# Nanobody swaps against a GHKL domain-containing protein

The target is a GHKL domain-containing protein from Bacteroidota.

Target sequence: MSLSDLLRYQLYDSARPEVLLTSDIHFLNDCLNLEKIRRDHFDFTISKEGQISGIQVPPFLFITFVENAIKHSLDPDHISYVQVYFHIIGSILIFTCINSKPVKEMRADNPGGLGLINVKRRLELLFGTKHELLINETEDLYTVKLTIKL

Starting nanobody, numbered sequentially along the chain: QVQLQESGGGLVQAGGSLRLSCAASGQTKNIELMGWFRQAPGKEREFVALIDWPRGSTYYADSVQGRFTISRDNAETTVYLQMNSLKPEDTAVYYCAAWANIGTTSGGLKEYWGQGTQVTVSS

Structure prediction before any mutation:
Amino acid sequence: MSLSDLLRYQLYDSARPEVLLTSDIHFLNDCLNLEKIRRDHFDFTISKEGQISGIQVPPFLFITFVENAIKHSLDPDHISYVQVYFHIIGSILIFTCINSKPVKEMRADNPGGLGLINVKRRLELLFGTKHELLINETEDLYTVKLTIKL
Amino acid sequence: QVQLQESGGGLVQAGGSLRLSCAASGQTKNIELMGWFRQAPGKEREFVALIDWPRGSTYYADSVQGRFTISRDNAETTVYLQMNSLKPEDTAVYYCAAWANIGTTSGGLKEYWGQGTQVTVSS
Repeated sequence: MSLSDLLRYQLYDSARPEVLLTSDIHFLNDCLNLEKIRRDHFDFTISKEGQISGIQVPPFLFITFVENAIKHSLDPDHISYVQVYFHIIGSILIFTCINSKPVKEMRADNPGGLGLINVKRRLELLFGTKHELLINETEDLYTVKLTIKL
Repeated sequence: QVQLQESGGGLVQAGGSLRLSCAASGQTKNIELMGWFRQAPGKEREFVALIDWPRGSTYYADSVQGRFTISRDNAETTVYLQMNSLKPEDTAVYYCAAWANIGTTSGGLKEYWGQGTQVTVSS
């Protein structure tokens, strides 16, 4: 799980109109593992349910949410985490990304940032009415739920 | 634990209608999704319809789009499938399913299934 593996994924698989969901999940796992190596007190999970193999999705659909979760979970003094869930129900893909929030509130960039705005626009172009993006924030947690009809 | 009980199946002529019901019981407060699948003899179980329980958003398989409608009753924790313009190829056992967040970690969903109800569409 090296940086060179992450770069190869971006260069090779991103040139296709769609990629295997399993390849995208491996890429996310590599990103989260790299962050776990870089940070003390950070942990993550990726959970997969349903018929995942053979599913194809546009590339880089989920990474912006995971990168956002990593960035906004940063807490040098307390345990932080990111939890990712993929669930396939028939032709419906449900992606959930949850991150802990720092105990001491930090001065943050704009909620959503430029990356999240671009992902929202891309989702609308790719899926239109076949997707639903929900963002819920509490004192302790930030949750993204993306539902896509494939 | 969530328990699901389907009802409303039966025999109907092509072009007819049926309404299936699925009542959920047990730990129903954490249900996030409910839906319907079906399995015809000799075939794999296939997706029919899904409803996002808290929000009410609905999703359908292409083969039933425009003919079937999924709906909910929050007070009774019951999901319905209104099946119109039925065709012989709709003949199957219809299964209710639910996904619930019943655990200490948020975001994870546990899957629950009913026992199924037979729908038979004659030509």

All structures and binding outcomes here are computed predictions, not measurements.

## The CDR2 side of the interface

Q: What do the binder swaps R55L and Y59V do in round 1?

A: They make a far poorer predicted binder, so the starting design remains the incumbent, the best so far. In its CDR2, Arg55 forms a salt bridge with target Glu132 and rests on Leu134, while Tyr59 hydrogen-bonds to the same glutamate and lies against target Ile92 and Thr147. Neither replacement can serve as a polar partner, and the variant has no reliable pose.

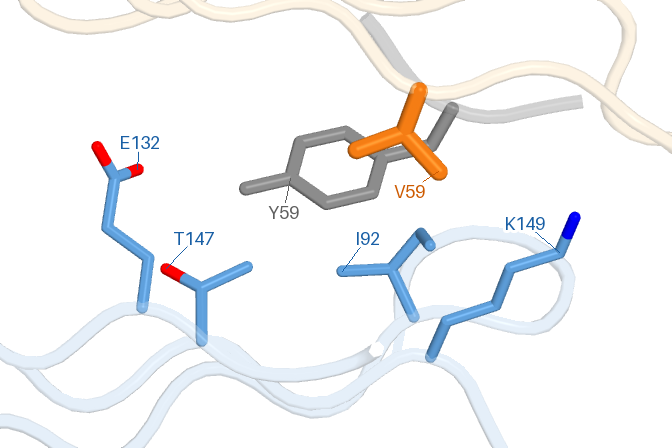
Y59V beside target Ile92, Glu132 and Thr147, with the old side chain gray, the new one orange and target residues blue. These views use one predicted model apiece and draw its polar contacts as dashes; some don't hold up in repeat predictions, and the text doesn't count them.

Q: How does Y59D fare alone in round 2?

A: The predicted effect is strongly negative, and the model cannot place the binder with confidence. Aspartate removes the ring that covers target Ile92 and puts a negative charge near Glu132, both plausible costs.

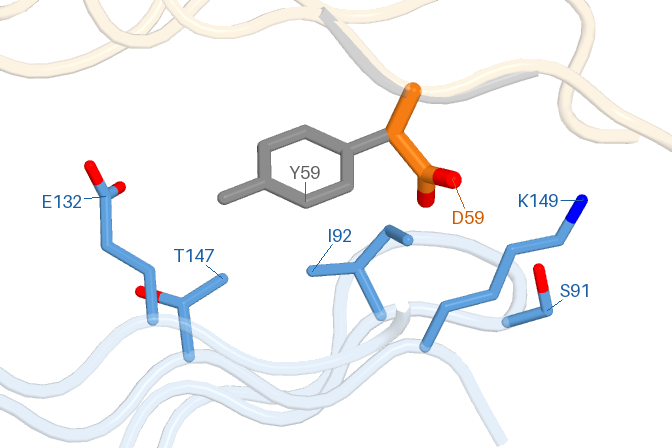
Y59D overlaid on the incumbent's pose, near target Ile92, Glu132 and Lys149.

## CDR3 and the base of CDR2

Q: Round 3 pairs W99H with S106V in CDR3. What happens?

A: The pair is predicted to weaken binding greatly. Binder Trp99 lies against target His87 and Ile89 and hydrogen-bonds to the histidine, while binder Ser106 bonds through its backbone to target Tyr85. No dependable pose remains. A smaller ring at 99 or a branched residue at 106 could each be responsible.

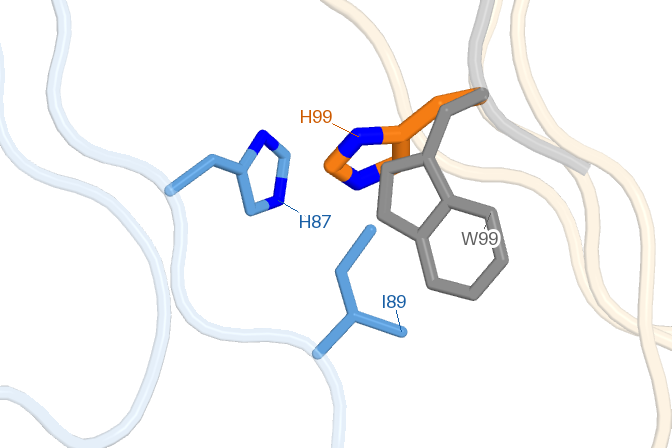
W99H superimposed on the incumbent's pose, with target His87 and Ile89.

Q: What comes of L50F in round 4?

A: It gives a much poorer predicted binder, with no settled pose. Binder Leu50, at the base of CDR2, nestles against target Ile89 and Ile92. Phenylalanine is also hydrophobic, so its bulk or shape is the likely problem.

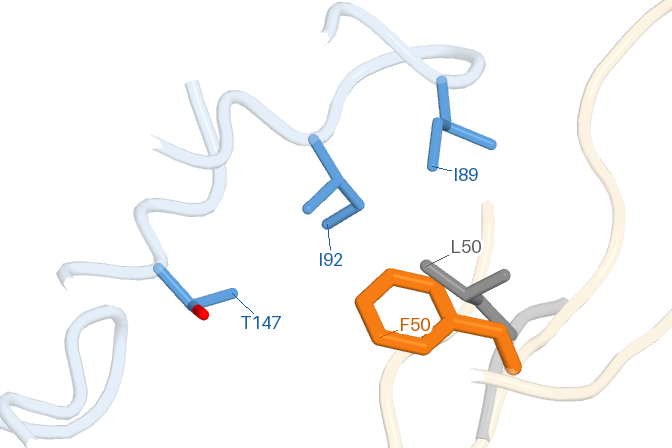
L50F among target Ile89, Ile92 and Thr147.

Q: And L109Q in round 5?

A: Predicted binding weakens sharply. Leu109 in the binder's CDR3 leans on target His87, whereas the glutamine variant cannot be placed reliably. A polar amide may be a poor substitute for a hydrocarbon surface against that ring.

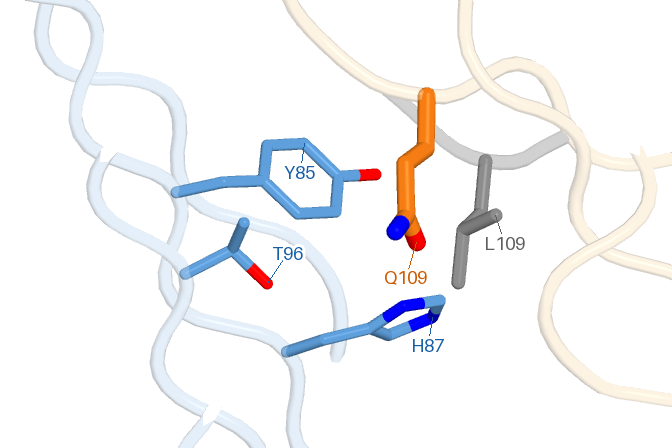
L109Q next to target Tyr85, His87 and Thr96.

## Across the three binding loops

Q: What is the effect of E32Y with R55L in round 6?

A: The predicted effect is large and negative, leaving the pose uncertain. Binder Glu32 in CDR1 only grazes target Lys145, while binder Arg55 pairs with target Glu132. Each swap removes a charge opposite to its target neighbour's. R55L also appears in round 1, but neither round isolates it.

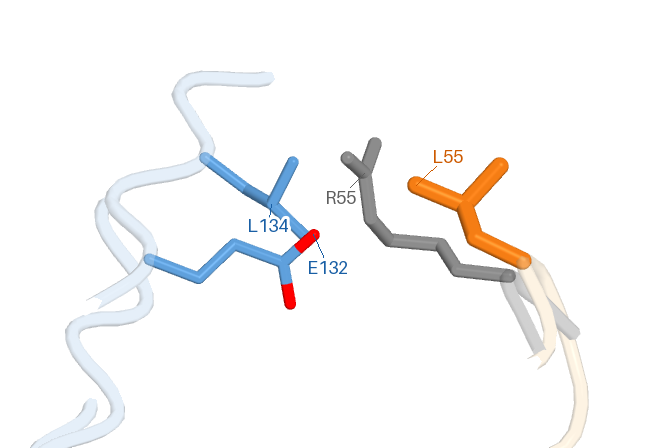
R55L laid onto the incumbent's pose, beside target Glu132 and Leu134.

Q: How do Y59M and E111Y perform in round 7?

A: This variant is a far poorer predicted binder and lacks a trustworthy pose. Binder Glu111 in CDR3 has no lasting target contact to lose. Flexible methionine may fail to replace Tyr59's ring and hydroxyl against target Ile92 and Glu132, though the new tyrosine at 111 could also interfere.

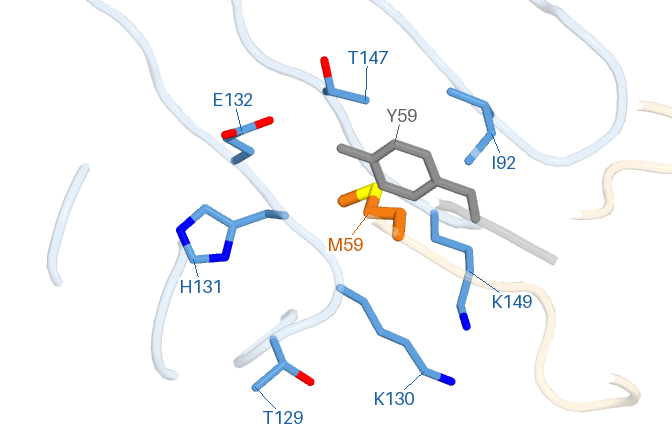
Y59M with nearby target residues including Ile92, Glu132 and Thr147.

Q: Round 8 brings S106P and G107R. What follows?

A: They are predicted to weaken binding. In the incumbent's CDR3, the Ser106 backbone bonds to target Tyr85, and Gly107 skims target Tyr85 and Ile98. Adding proline and removing glycine both restrict the backbone, which may distort the loop, but the pose is too uncertain to tell.

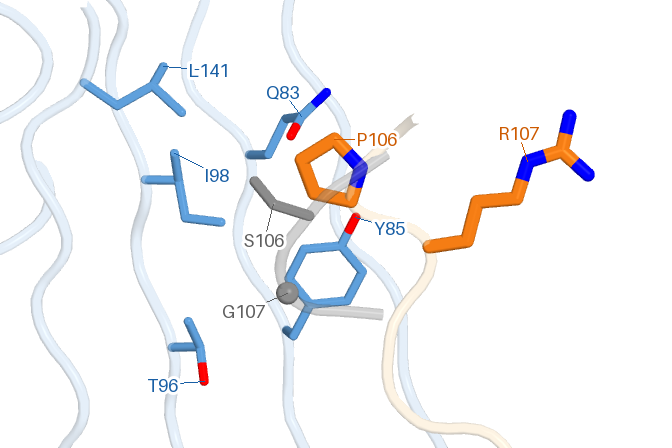
S106P and G107R near target Gln83, Tyr85 and Ile98.

Q: What about L33V with L109F in round 9?

A: The predicted effect is strongly negative. Binder Leu33 in CDR1 touches target Ile94, and binder Leu109 touches target His87, but the variant finds no convincing placement. Valine may fall short of its partner, or phenylalanine may crowd the histidine.

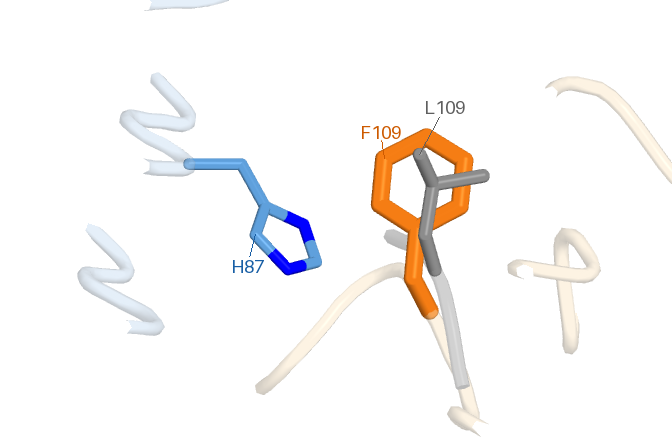
L109F overlaid on the incumbent's pose, next to target His87.

Q: What do T105Q and E111D do in round 10?

A: They make a far better predicted binder, which becomes the incumbent. In CDR3, Thr105 scarcely reaches target Gln83, whereas the longer Gln105 rests against target Leu141. Binder position 111 has no steady contact before or after. The added reach may help, but so modest a change does not fully explain the gain, and neither swap can be credited alone.

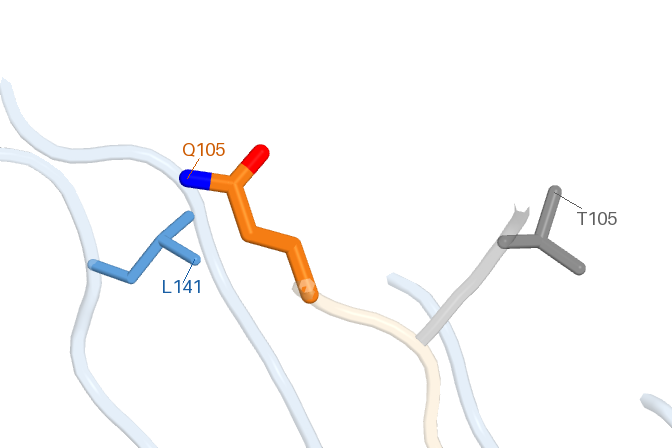
T105Q beside target Leu141, with the old binder laid onto the new pose.

Q: How does this incumbent respond to Y59I in round 11?

A: Its predicted binding becomes much weaker, and the swap is dropped. Binder Tyr59 covers target Ile92 and Thr147 and bonds to Glu132, while isoleucine yields no reliable pose. Hydrophobicity alone seems insufficient here.

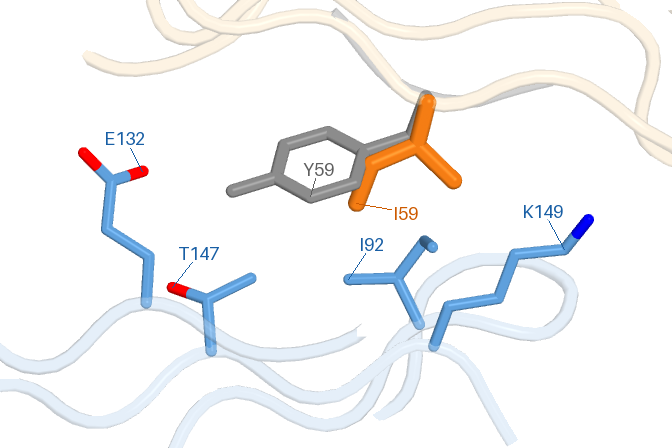
I59 of the Y59I variant placed on the incumbent's pose, near target Ile92, Glu132 and Thr147.

Q: Round 12 combines L50Y and G108D. What is the result?

A: It is a much poorer predicted binder, with an unresolved pose. Binder Leu50 sits against target Ile89 and Ile92, where a ring may be too large, as round 4 suggests. Binder Gly108 lightly brushes target Tyr85 and His87, so a charged side chain there could also disturb CDR3.

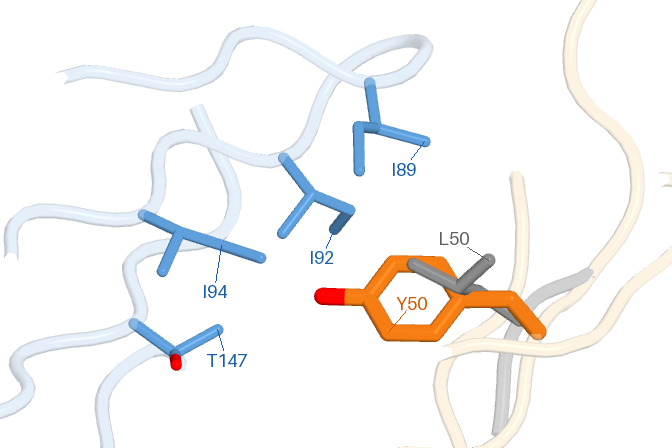
L50Y superimposed on the incumbent's pose, among target Ile89, Ile92 and Ile94.

## CDR1 and the start of CDR3

Q: What does L33Y do in round 13?

A: It is predicted to strengthen binding and joins the incumbent. Binder Tyr33 keeps leucine's contact with target Ile94 and adds a hydrogen bond to target Lys145. Tyrosine appears to suit this border between nonpolar and polar surface, offering a ring to one and a hydroxyl to the other.

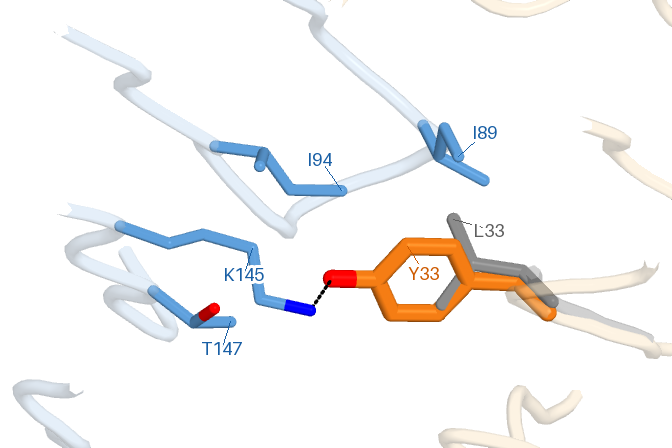
L33Y with target Ile89, Ile94, Lys145 and Thr147.

Q: How do Y33N and W99L fare in round 14?

A: The predicted effect is heavily negative, so the incumbent stands. Its Tyr33 engages target Ile94 and Lys145, and its Trp99 lies on target Ile89. Shrinking both side chains probably leaves this hydrophobic patch poorly covered, although there is no dependable pose to confirm it.

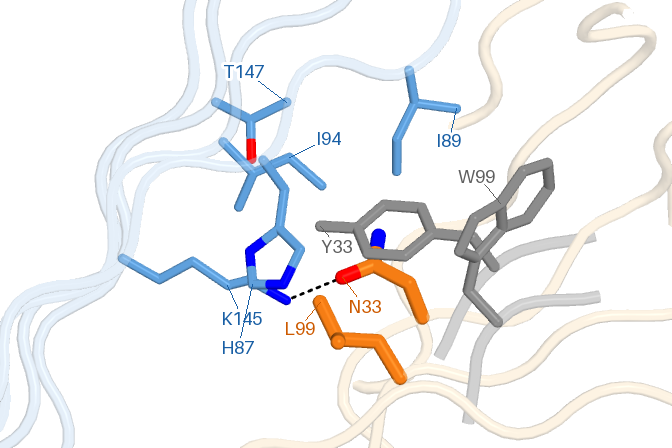
Y33N and W99L facing target His87, Ile89, Ile94 and Lys145.

## CDR2 and CDR3 along the target's strands

Q: What happens with L50I and G107P in round 15?

A: The variant is a poorer predicted binder. Binder Ile50 keeps target Ile89 but loses Ile92. Binder Pro107 presses on target Tyr85 and Ile98, which glycine only grazes, yet Gln105 leaves target Leu141 and Ser106 loses its bond to target Tyr85. The new packing may come at the expense of the surrounding loop's fit.

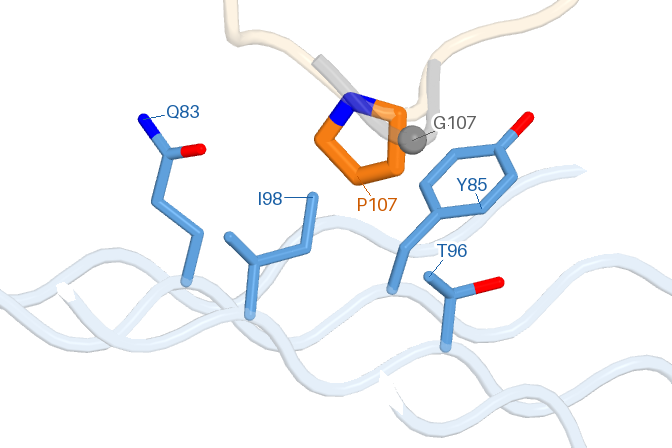
G107P beside target Gln83, Tyr85, Thr96 and Ile98.

Q: What does Y59Q bring in round 16?

A: It is predicted to weaken binding. Binder Gln59 still touches target Ile92 but trades Thr147 for Lys149. Nearby, binder Phe47 parts from target Ile92, and binder Ser57 loses its hydrogen bond to target Glu132. The tyrosine may therefore help seat its neighbours too.

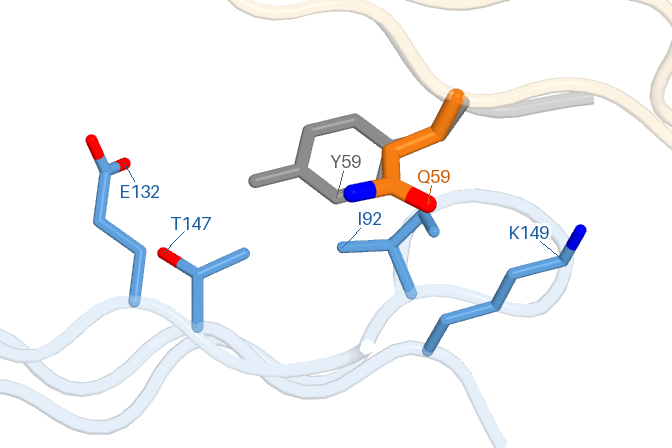
Y59Q among target Ile92, Glu132, Thr147 and Lys149.

Q: Round 17 pairs S57H with W99L. How does that go?

A: The predicted effect is positive, and both swaps enter the incumbent. Where binder Ser57 bonds to target Glu132, His57 lies against that residue and hydrogen-bonds to the backbone of target Thr129. Binder Leu99 keeps tryptophan's contact with target Ile89.

Elsewhere, binder Tyr33, Phe47 and Asp52 gain contact with target Thr147, Lys149 and Glu132, respectively. Phe47 leaves target Gly90, Leu50 leaves target Ile89, and Asp52 loses its salt bridge to target Lys145. Histidine's longer reach may help, but the credit cannot be divided. That leucine is tolerated here casts suspicion on Y33N in round 14.

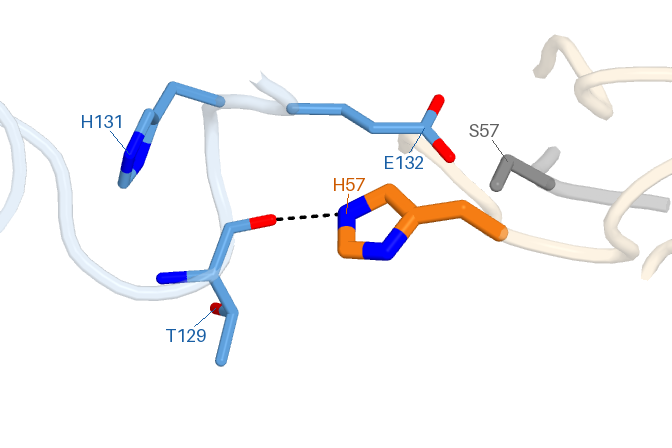
S57H next to target Thr129, His131 and Glu132.

Q: What do D52N and L99Q do in round 18?

A: They give a far poorer predicted binder with no credible pose, and neither is kept. Binder Asp52 in CDR2 sits against the like-charged target Glu132, so asparagine might be expected to ease repulsion. Any relief may be outweighed by replacing Leu99 with a polar residue against target Ile89, though the swaps are not tested separately.

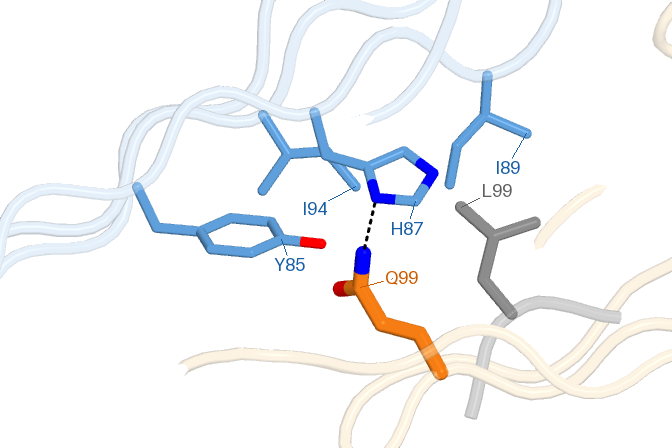
L99Q near target Tyr85, His87, Ile89 and Ile94.

## The whole interface

The best design comes from round 17. It carries L33Y, S57H, W99L, T105Q and E111D, and is a far better predicted binder than the start.

Final sequence: QVQLQESGGGLVQAGGSLRLSCAASGQTKNIEYMGWFRQAPGKEREFVALIDWPRGHTYYADSVQGRFTISRDNAETTVYLQMNSLKPEDTAVYYCAALANIGTQSGGLKDYWGQGTQVTVSS

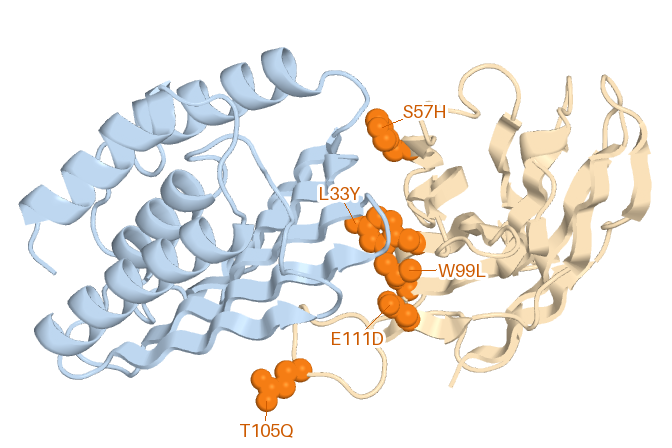
The final complex, with the target pale blue, the binder pale orange and side chains that differ from the start as orange spheres.

The predictions favor hydrophobic cover for target Ile89, Ile92 and Ile94. In the final model, binder Phe37, Leu99 and Trp113 meet the first, Phe47, Leu50 and Tyr59 the second, and Tyr33 and Leu109 the third. Single swaps support tyrosine at binder positions 33 and 59, where it also hydrogen-bonds to target Lys145 and Glu132, respectively. They also favor leucine over phenylalanine at 50 and over glutamine at 109.

Around this core, the favored design supplies polar partners. Binder Glu32 pairs with target Lys145, and binder Asp62 with target Lys130 and Lys149. Binder His57, Asp111 and the Ser106 backbone hydrogen-bond to target Thr129, His87 and Tyr85, respectively, while binder Arg55 rests on target Leu134. The evidence for binder His57, Leu99, Gln105 and Asp111 comes only from paired swaps, and Gln105 is not among the final contacts.

The predictions argue against replacing binder Tyr59, putting a ring at 50 or making 109 polar. More tentatively, they disfavor small side chains at 33, polar ones at 99, the loss of Arg55 and proline at 106 or 107.